# Side-chain preferences of a nanobody against a DUF4351 protein

The surface covered by the nanobody is largely helical and rich in acidic residues, with an alanine, a phenylalanine and a tryptophan providing nonpolar ground among the charges. It lies near the C-terminus of the target, a DUF4351 domain-containing protein from Oscillatoriales, of which the sequence here may represent a single domain.

Target sequence: EASEEVFRRRLDLVESILVSKFPQLSLEEIREMLDITQVRLEDTRFYRDVLQKGREEGREEAQTQMLLRLLTRRCGELSDMQRQQVISLNSGQRDELAEALLDFRGMEDLVHWLQSI

Starting nanobody: QVQLQESGGGLVQAGGSLRLSCAASGSISRLYTMGWYRQAPGKEREFVAGITSSGRTLYADSVKGRFTISRDNAKNTVYLQMNSLKPEDTAVYYCAVRDHPGALSGFTNPENVNYWGQGTQVTVSS

The predicted pose of the binder on its target:
Amino acid sequence: EASEEVFRRRLDLVESILVSKFPQLSLEEIREMLDITQVRLEDTRFYRDVLQKGREEGREEAQTQMLLRLLTRRCGELSDMQRQQVISLNSGQRDELAEALLDFRGMEDLVHWLQSI
Amino acid sequence: QVQLQESGGGLVQAGGSLRLSCAASGSISRLYTMGWYRQAPGKEREFVAGITSSGRTLYADSVKGRFTISRDNAKNTVYLQMNSLKPEDTAVYYCAVRDHPGALSGFTNPENVNYWGQGTQVTVSS
């Protein structure tokens, strides 16, 4: 019968291995480790950190893709350089461009806006 | 052409308050950013505060927490409420307008200002 101390030691071991070796581990190797130790991946701090980062990255990517779509509708096709400039904006700059977009009359306003940062 | 008319300047004791106003008239179809600069004797003109048509604001560090910018889009007017005034705030205050969309941080560069007012004197006595 596993005690809480035994479970915590197994959890610590799995987390240590994941932190140090994740880039080199295959999916099968990870599954085998979890099976042997009787640790669920979702119980590790490693999993929670990866899930949080994925949620943050997904939200930022979705915001950027929506902004690009709206800019294309208002201004027409963006150049590759303009797309890269928009993609590299931080969260505050994306919010500000989205607000400014409501006042855009066309591509000239996007050009001026991107030059102003 | 945009004409800018400032009002509200004057003489006030340190710790006091003043409210500046700037009304825009003429060809006012695009008043994207409105704001204030100031120029003290012997110094270069410096940014004080700016506000976009959507209400996003930016302040110079020297006035943050003491000054509040606002605008009334229906009246094409920008206001600067100046509280806790210091002798160091003594300057000619200029209304400034950028007439096309731009990042608010860019309004701190006077080359991005399209229209200037004539200025109103603010004098803070100690």

Residues are numbered sequentially along each chain, without an antibody numbering scheme. At the outset, the nanobody's CDR1 lies by target A100, D103, R105 and D109, its CDR2 by E96, E99 and D103, and its CDR3 reaches from E96 across F104 to W113 and S116.

Every structure and effect described here is a prediction, and none rests on a binding measurement. All mutations are in the nanobody, and each mutant is compared with the parent, meaning the best design up to that point.

## 1. S54V and S105D

With S54V in CDR2 and S105D in CDR3, predicted binding is much weaker. In the parent, S54 hydrogen-bonds to target E99, while S105 has no lasting contact. Valine cannot make that side-chain bond, and aspartate brings negative charge toward an acidic surface. Either could matter, but the mutant has no reliable pose to examine.

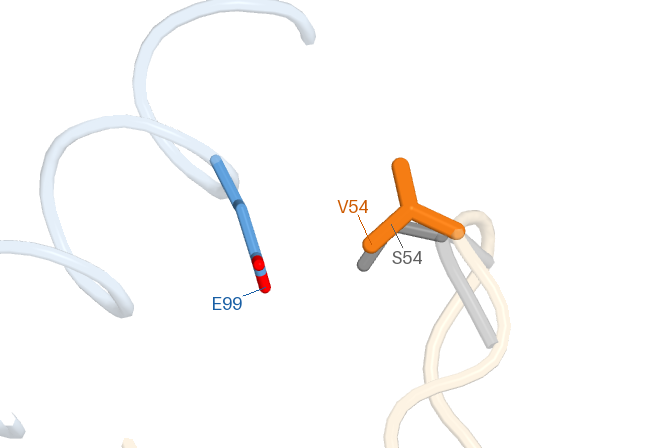
S54V beside target E99, with the old side chain gray, the new one orange and target residues blue. These views use one predicted model apiece and draw its polar contacts as dashes; the text follows the consensus of the predictions, so the two can differ.

## 2. Y32R and H100L

Combining Y32R in CDR1 with H100L in CDR3 is expected to hurt greatly. The parent's Y32 rests against target A100 and D103, and its H100 grazes target H112. Arginine might seem suited to an acidic neighbor, but it gives up the aromatic ring, and leucine removes a polar one. No dependable complex emerges to separate these effects.

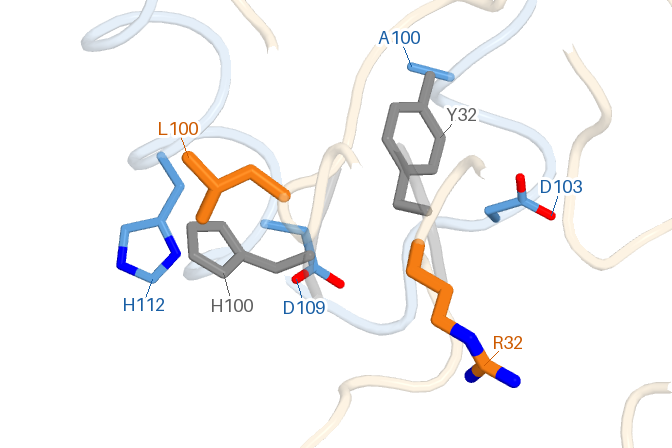
Y32R and H100L with target A100, D103, D109 and H112.

## 3. S54A and R56L

Predicted binding falls sharply with the CDR2 mutations S54A and R56L, and the pose becomes uncertain. Besides the hydrogen bond from S54, the parent has R56 lying against target E96 and forming a salt bridge with E99. Alanine and leucine leave both glutamates facing nonpolar groups, a plausible reason for the loss.

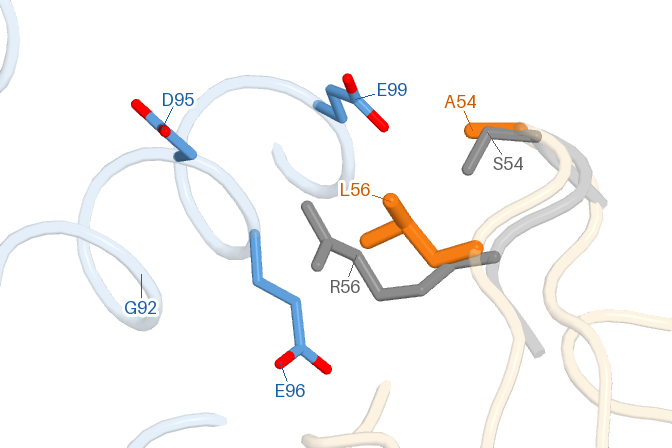
R56L and S54A with target G92, D95, E96 and E99.

## 4. S53T and S105P

S53T in CDR2 together with S105P in CDR3 makes predicted binding far weaker. The parent's S53 hydrogen-bonds to target D103, and threonine keeps the hydroxyl while adding a methyl group. Proline replaces a serine that makes no regular contact, but it could constrain the loop. The mutant cannot be placed with confidence, so the cause stays open.

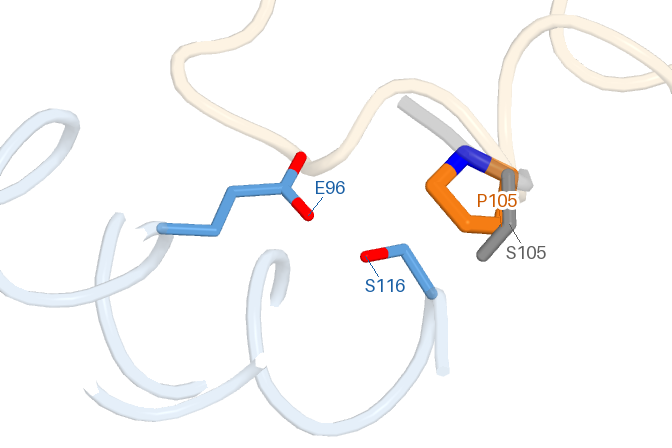
S105P near target E96 and S116, with the mutant superimposed on the parent's pose.

## 5. G102V and L104N

The CDR3 pair G102V and L104N is expected to hurt. Valine presses against target S116, where glycine only skimmed E96, W113 and S116. Asparagine keeps the backbone hydrogen bond to target E96 and also rests against that residue.

The nanobody shifts, and its Y32, S54 and R56 gain contacts with target R105, D103 and E99, respectively. These gains do not explain the decline, though the movement may reflect a poorer fit of CDR3.

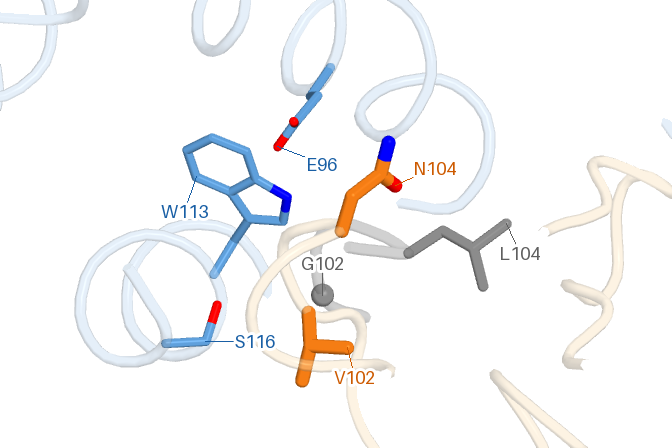
G102V and L104N with target E96, W113 and S116, the parent being laid onto the new pose.

## 6. S54E and R56K

Introducing S54E and R56K into CDR2 greatly reduces predicted binding and leaves no trustworthy pose. Glutamate puts a negative charge where serine bonded to target E99, which may cause repulsion. Lysine retains a positive charge, but lacks the broad, flat group that arginine offers to target E96 and E99.

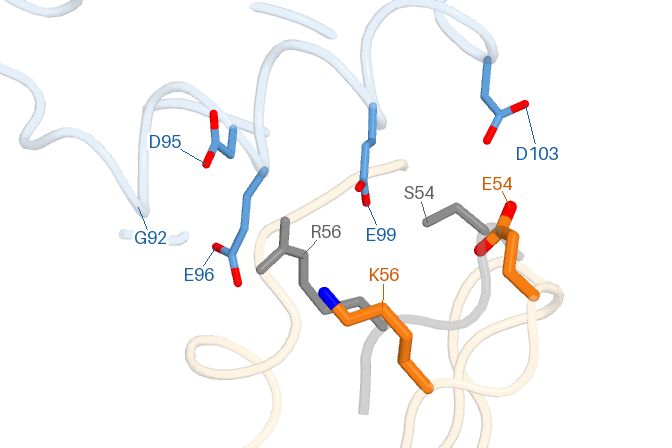
R56K and S54E with target G92, D95, E96, E99 and D103.

## 7. Y32F and G106L

For Y32F in CDR1 and G106L in CDR3, predicted binding is much weaker, and the placement is unresolved. Phenylalanine preserves the ring that lay on target A100 and D103, losing only the hydroxyl. Leucine is the more drastic change, since it replaces a flexible glycine just within reach of target S116. Crowding is possible, but neither mutation is tested alone.

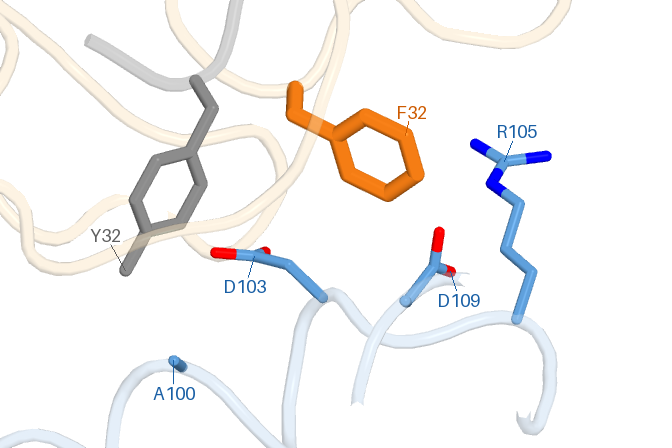
Y32F with target A100, D103, R105 and D109.

## 8. G102A and A103I

Predicted binding is improved by G102A and A103I in CDR3. The nanobody's A103 already sits against target W113 and S116, with a backbone hydrogen bond to S116. Isoleucine keeps all of this and extends to target E96 and I117, while the new A102 only brushes W113 and S116.

A larger aliphatic side chain probably fills the nonpolar space beside the tryptophan more fully, although alanine may also help by steadying the loop. This mutant becomes the parent, and both mutations are carried forward.

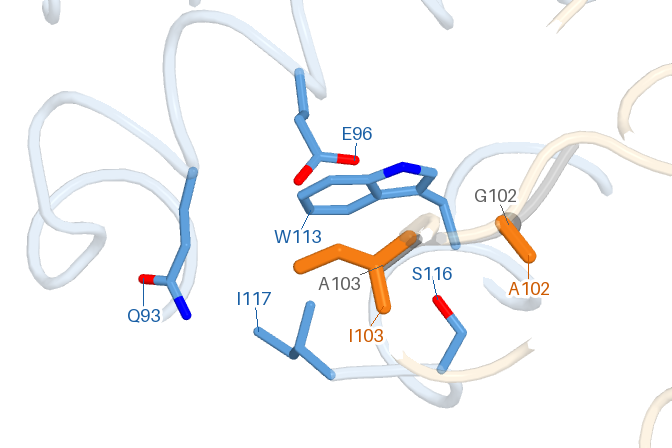
A103I and G102A with target Q93, E96, W113, S116 and I117.

## 9. I103Y and L104R

I103Y and L104R, both in CDR3, are expected to hurt considerably. Tyrosine reaches target Q93 and retains E96, W113 and I117, but no longer nestles against S116, although the backbone bond survives. Arginine trades the backbone hydrogen bond to target E96 for packing and a salt bridge. The new charge pair may be poor compensation for a disturbed fit.

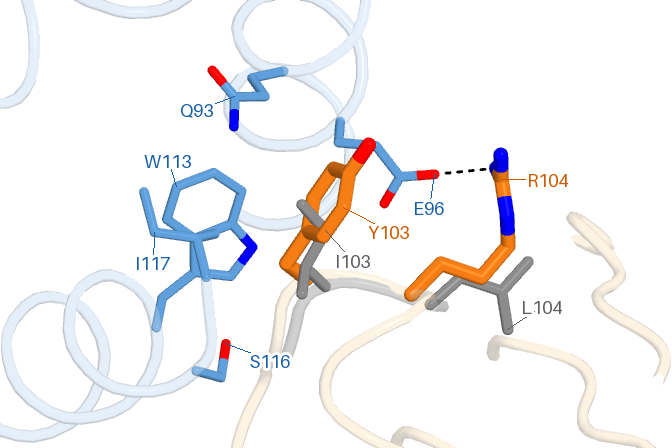
I103Y and L104R with target Q93, E96, W113, S116 and I117.

## 10. R30S and Y32W

With R30S and Y32W in CDR1, predicted binding is essentially unchanged. The parent's R30 forms a salt bridge with target D109 and hydrogen-bonds to the backbone of D103, but also lies against the like-charged target R105. Serine loses all these contacts. Tryptophan covers target A100 and D103 as tyrosine did, and nanobody N112 gains packing and a hydrogen bond at target S116.

Relief of repulsion and the new contacts may offset the losses. The parent is retained.

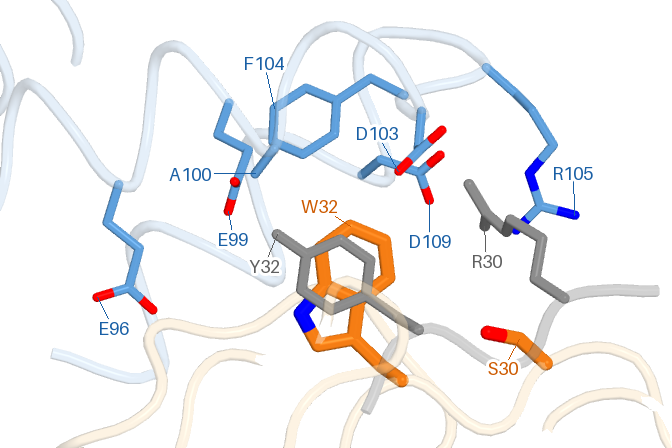
Y32W and R30S with target E96, E99, A100, D103, F104, R105 and D109.

## 11. S54H and P101G

Pairing S54H in CDR2 with P101G in CDR3 leaves predicted binding far weaker, with no credible pose. Histidine replaces a serine that touches and hydrogen-bonds to target E99. Glycine removes the proline ring that lies on target D103 and F104, which could cost both packing and loop rigidity.

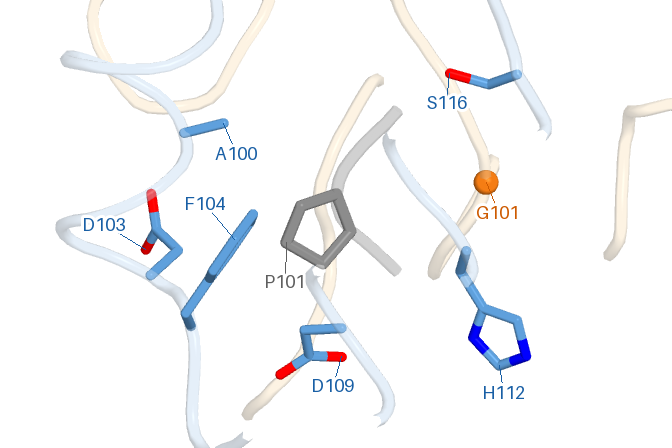
P101G with target A100, D103, F104, D109, H112 and S116, the mutant being laid onto the parent's pose.

## 12. I28L and S54H

With I28L in CDR1 and S54H in CDR2, predicted binding is stronger. Neither residue at position 28 holds a contact with the target. Histidine gives up the hydrogen bond to target E99 but lies across both E99 and A100, suggesting that broader coverage can replace that bond.

An indirect contribution from L28 cannot be excluded. Still, the result points to P101G as the likelier liability in mutant 11. I28L and S54H both pass into the new parent.

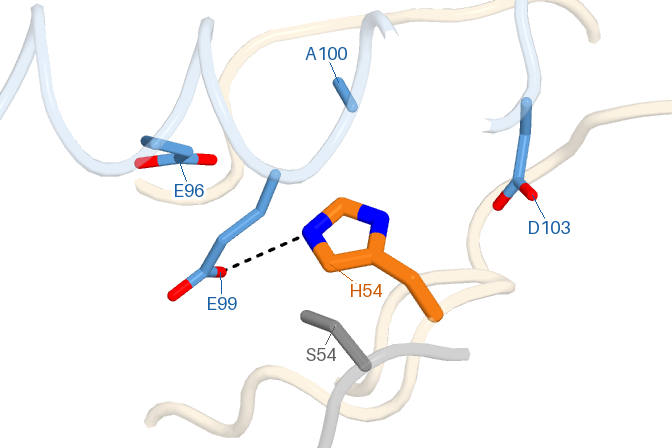
S54H with target E96, E99, A100 and D103.

## 13. S53M and A102I

S53M in CDR2 and A102I in CDR3 are expected to hurt substantially. The parent's S53 now only grazes target D103, and methionine finds no stable partner. Isoleucine bears on target S116, where alanine made light contact. Meanwhile, nanobody H54 leaves target A100 to touch and hydrogen-bond to D103. As with valine in mutant 5, a branched residue at position 102 may be too bulky.

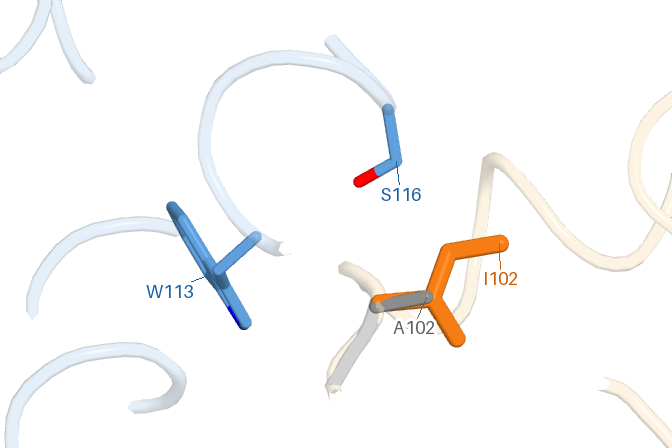
A102I with target W113 and S116.

## 14. R30K and L31I

Predicted binding is greatly reduced by R30K and L31I in CDR1, conservative as they look. Lysine keeps none of arginine's contacts with target D103, R105 and D109, and isoleucine loses leucine's hold on D103. The pose moves, separating nanobody H54 from target A100 and nanobody P101 from D109 and W113. Because mutant 10 tolerates losing R30, this wider displacement may matter more than the missing salt bridge.

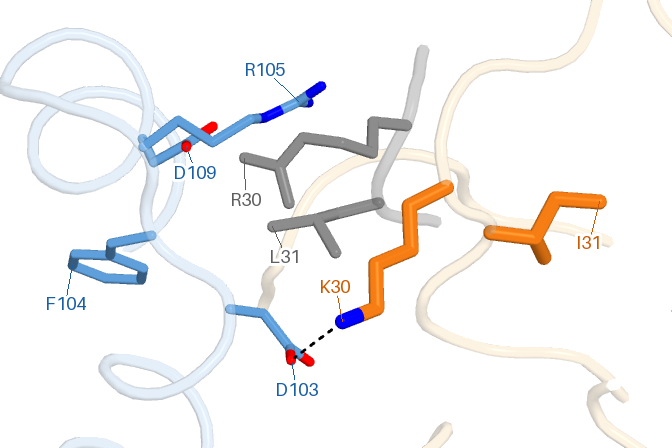
R30K and L31I with target D103, F104, R105 and D109.

## 15. P101I and L104R

The CDR3 mutations P101I and L104R make predicted binding much weaker. In this parent, P101 fits against target F104, D109, H112 and W113, with a backbone hydrogen bond to W113. Isoleucine merely skims target A100, D103 and W113. Arginine keeps the backbone bond to target E96, lies against it and adds a salt bridge to E99.

In the shifted pose, nanobody L31 moves from target D103 to F104 and D109, and H54 abandons E99 and A100 for D103. The added salt bridge apparently cannot make up for this rearrangement.

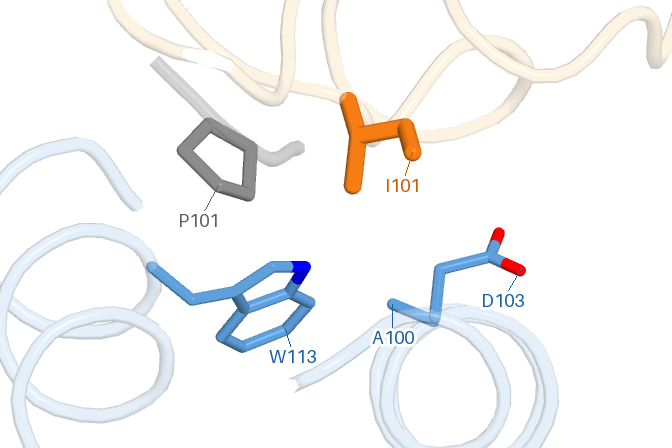
P101I with target A100, D103 and W113, the parent being superimposed on the new pose.

## 16. R30K and P101R

R30K in CDR1 with P101R in CDR3 is expected to hurt severely, and no convincing complex forms. Lysine again replaces the arginine that bridges to target D109. A long, charged side chain also takes the place of the compact proline by target F104 and W113, where it probably fits poorly.

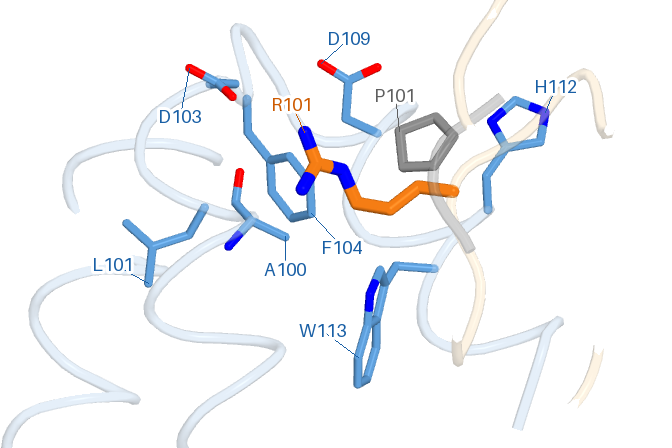
P101R with target A100, L101, D103, F104, D109, H112 and W113, the mutant being laid onto the parent's pose.

## What the predictions favor

The best design is mutant 12, which carries I28L, S54H, G102A and A103I. Its predicted binding is much stronger than that of the starting nanobody, and its interface is modelled with confidence.

Final nanobody: QVQLQESGGGLVQAGGSLRLSCAASGSLSRLYTMGWYRQAPGKEREFVAGITSHGRTLYADSVKGRFTISRDNAKNTVYLQMNSLKPEDTAVYYCAVRDHPAILSGFTNPENVNYWGQGTQVTVSS

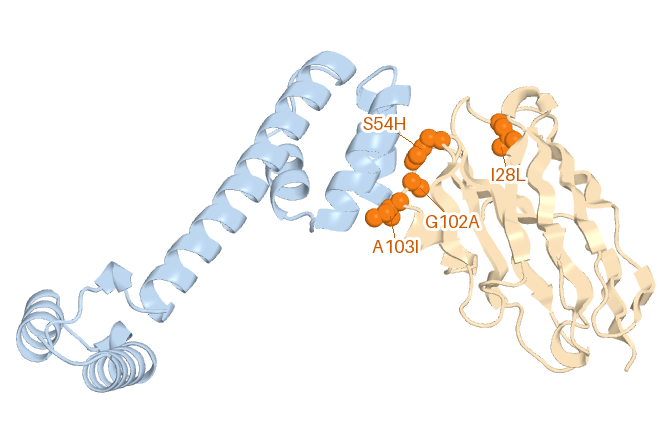
The final complex, with the target pale blue, the nanobody pale orange and side chains that differ from the start as orange spheres.

Since the mutations come in pairs, preferences at single positions are inferences. In CDR3, the predictions favor proline at 101 against target F104, D109, H112 and W113, a small residue at 102, and an aliphatic isoleucine at 103, which finally rests on target Q93, W113 and S116. Nanobody H100 meets target H112, while the backbones of I103 and L104 bond to target S116 and E96.

In CDR2, they favor histidine at 54 over target E99 and A100, and arginine at 56 to complement E96 and E99. In CDR1, L31 covers target D103 and R30 pairs with D109, although serine at 30 is tolerated alongside tryptophan at 32.

The predictions discourage replacing nanobody P101 or R56, placing branched residues at 102, and adding negative charge near this acidic surface. Nor do they reward arginine at 104 in either pairing, despite its salt bridges. Overall, they favor close packing around target W113 and A100, with the existing charge pair at E99 preserved.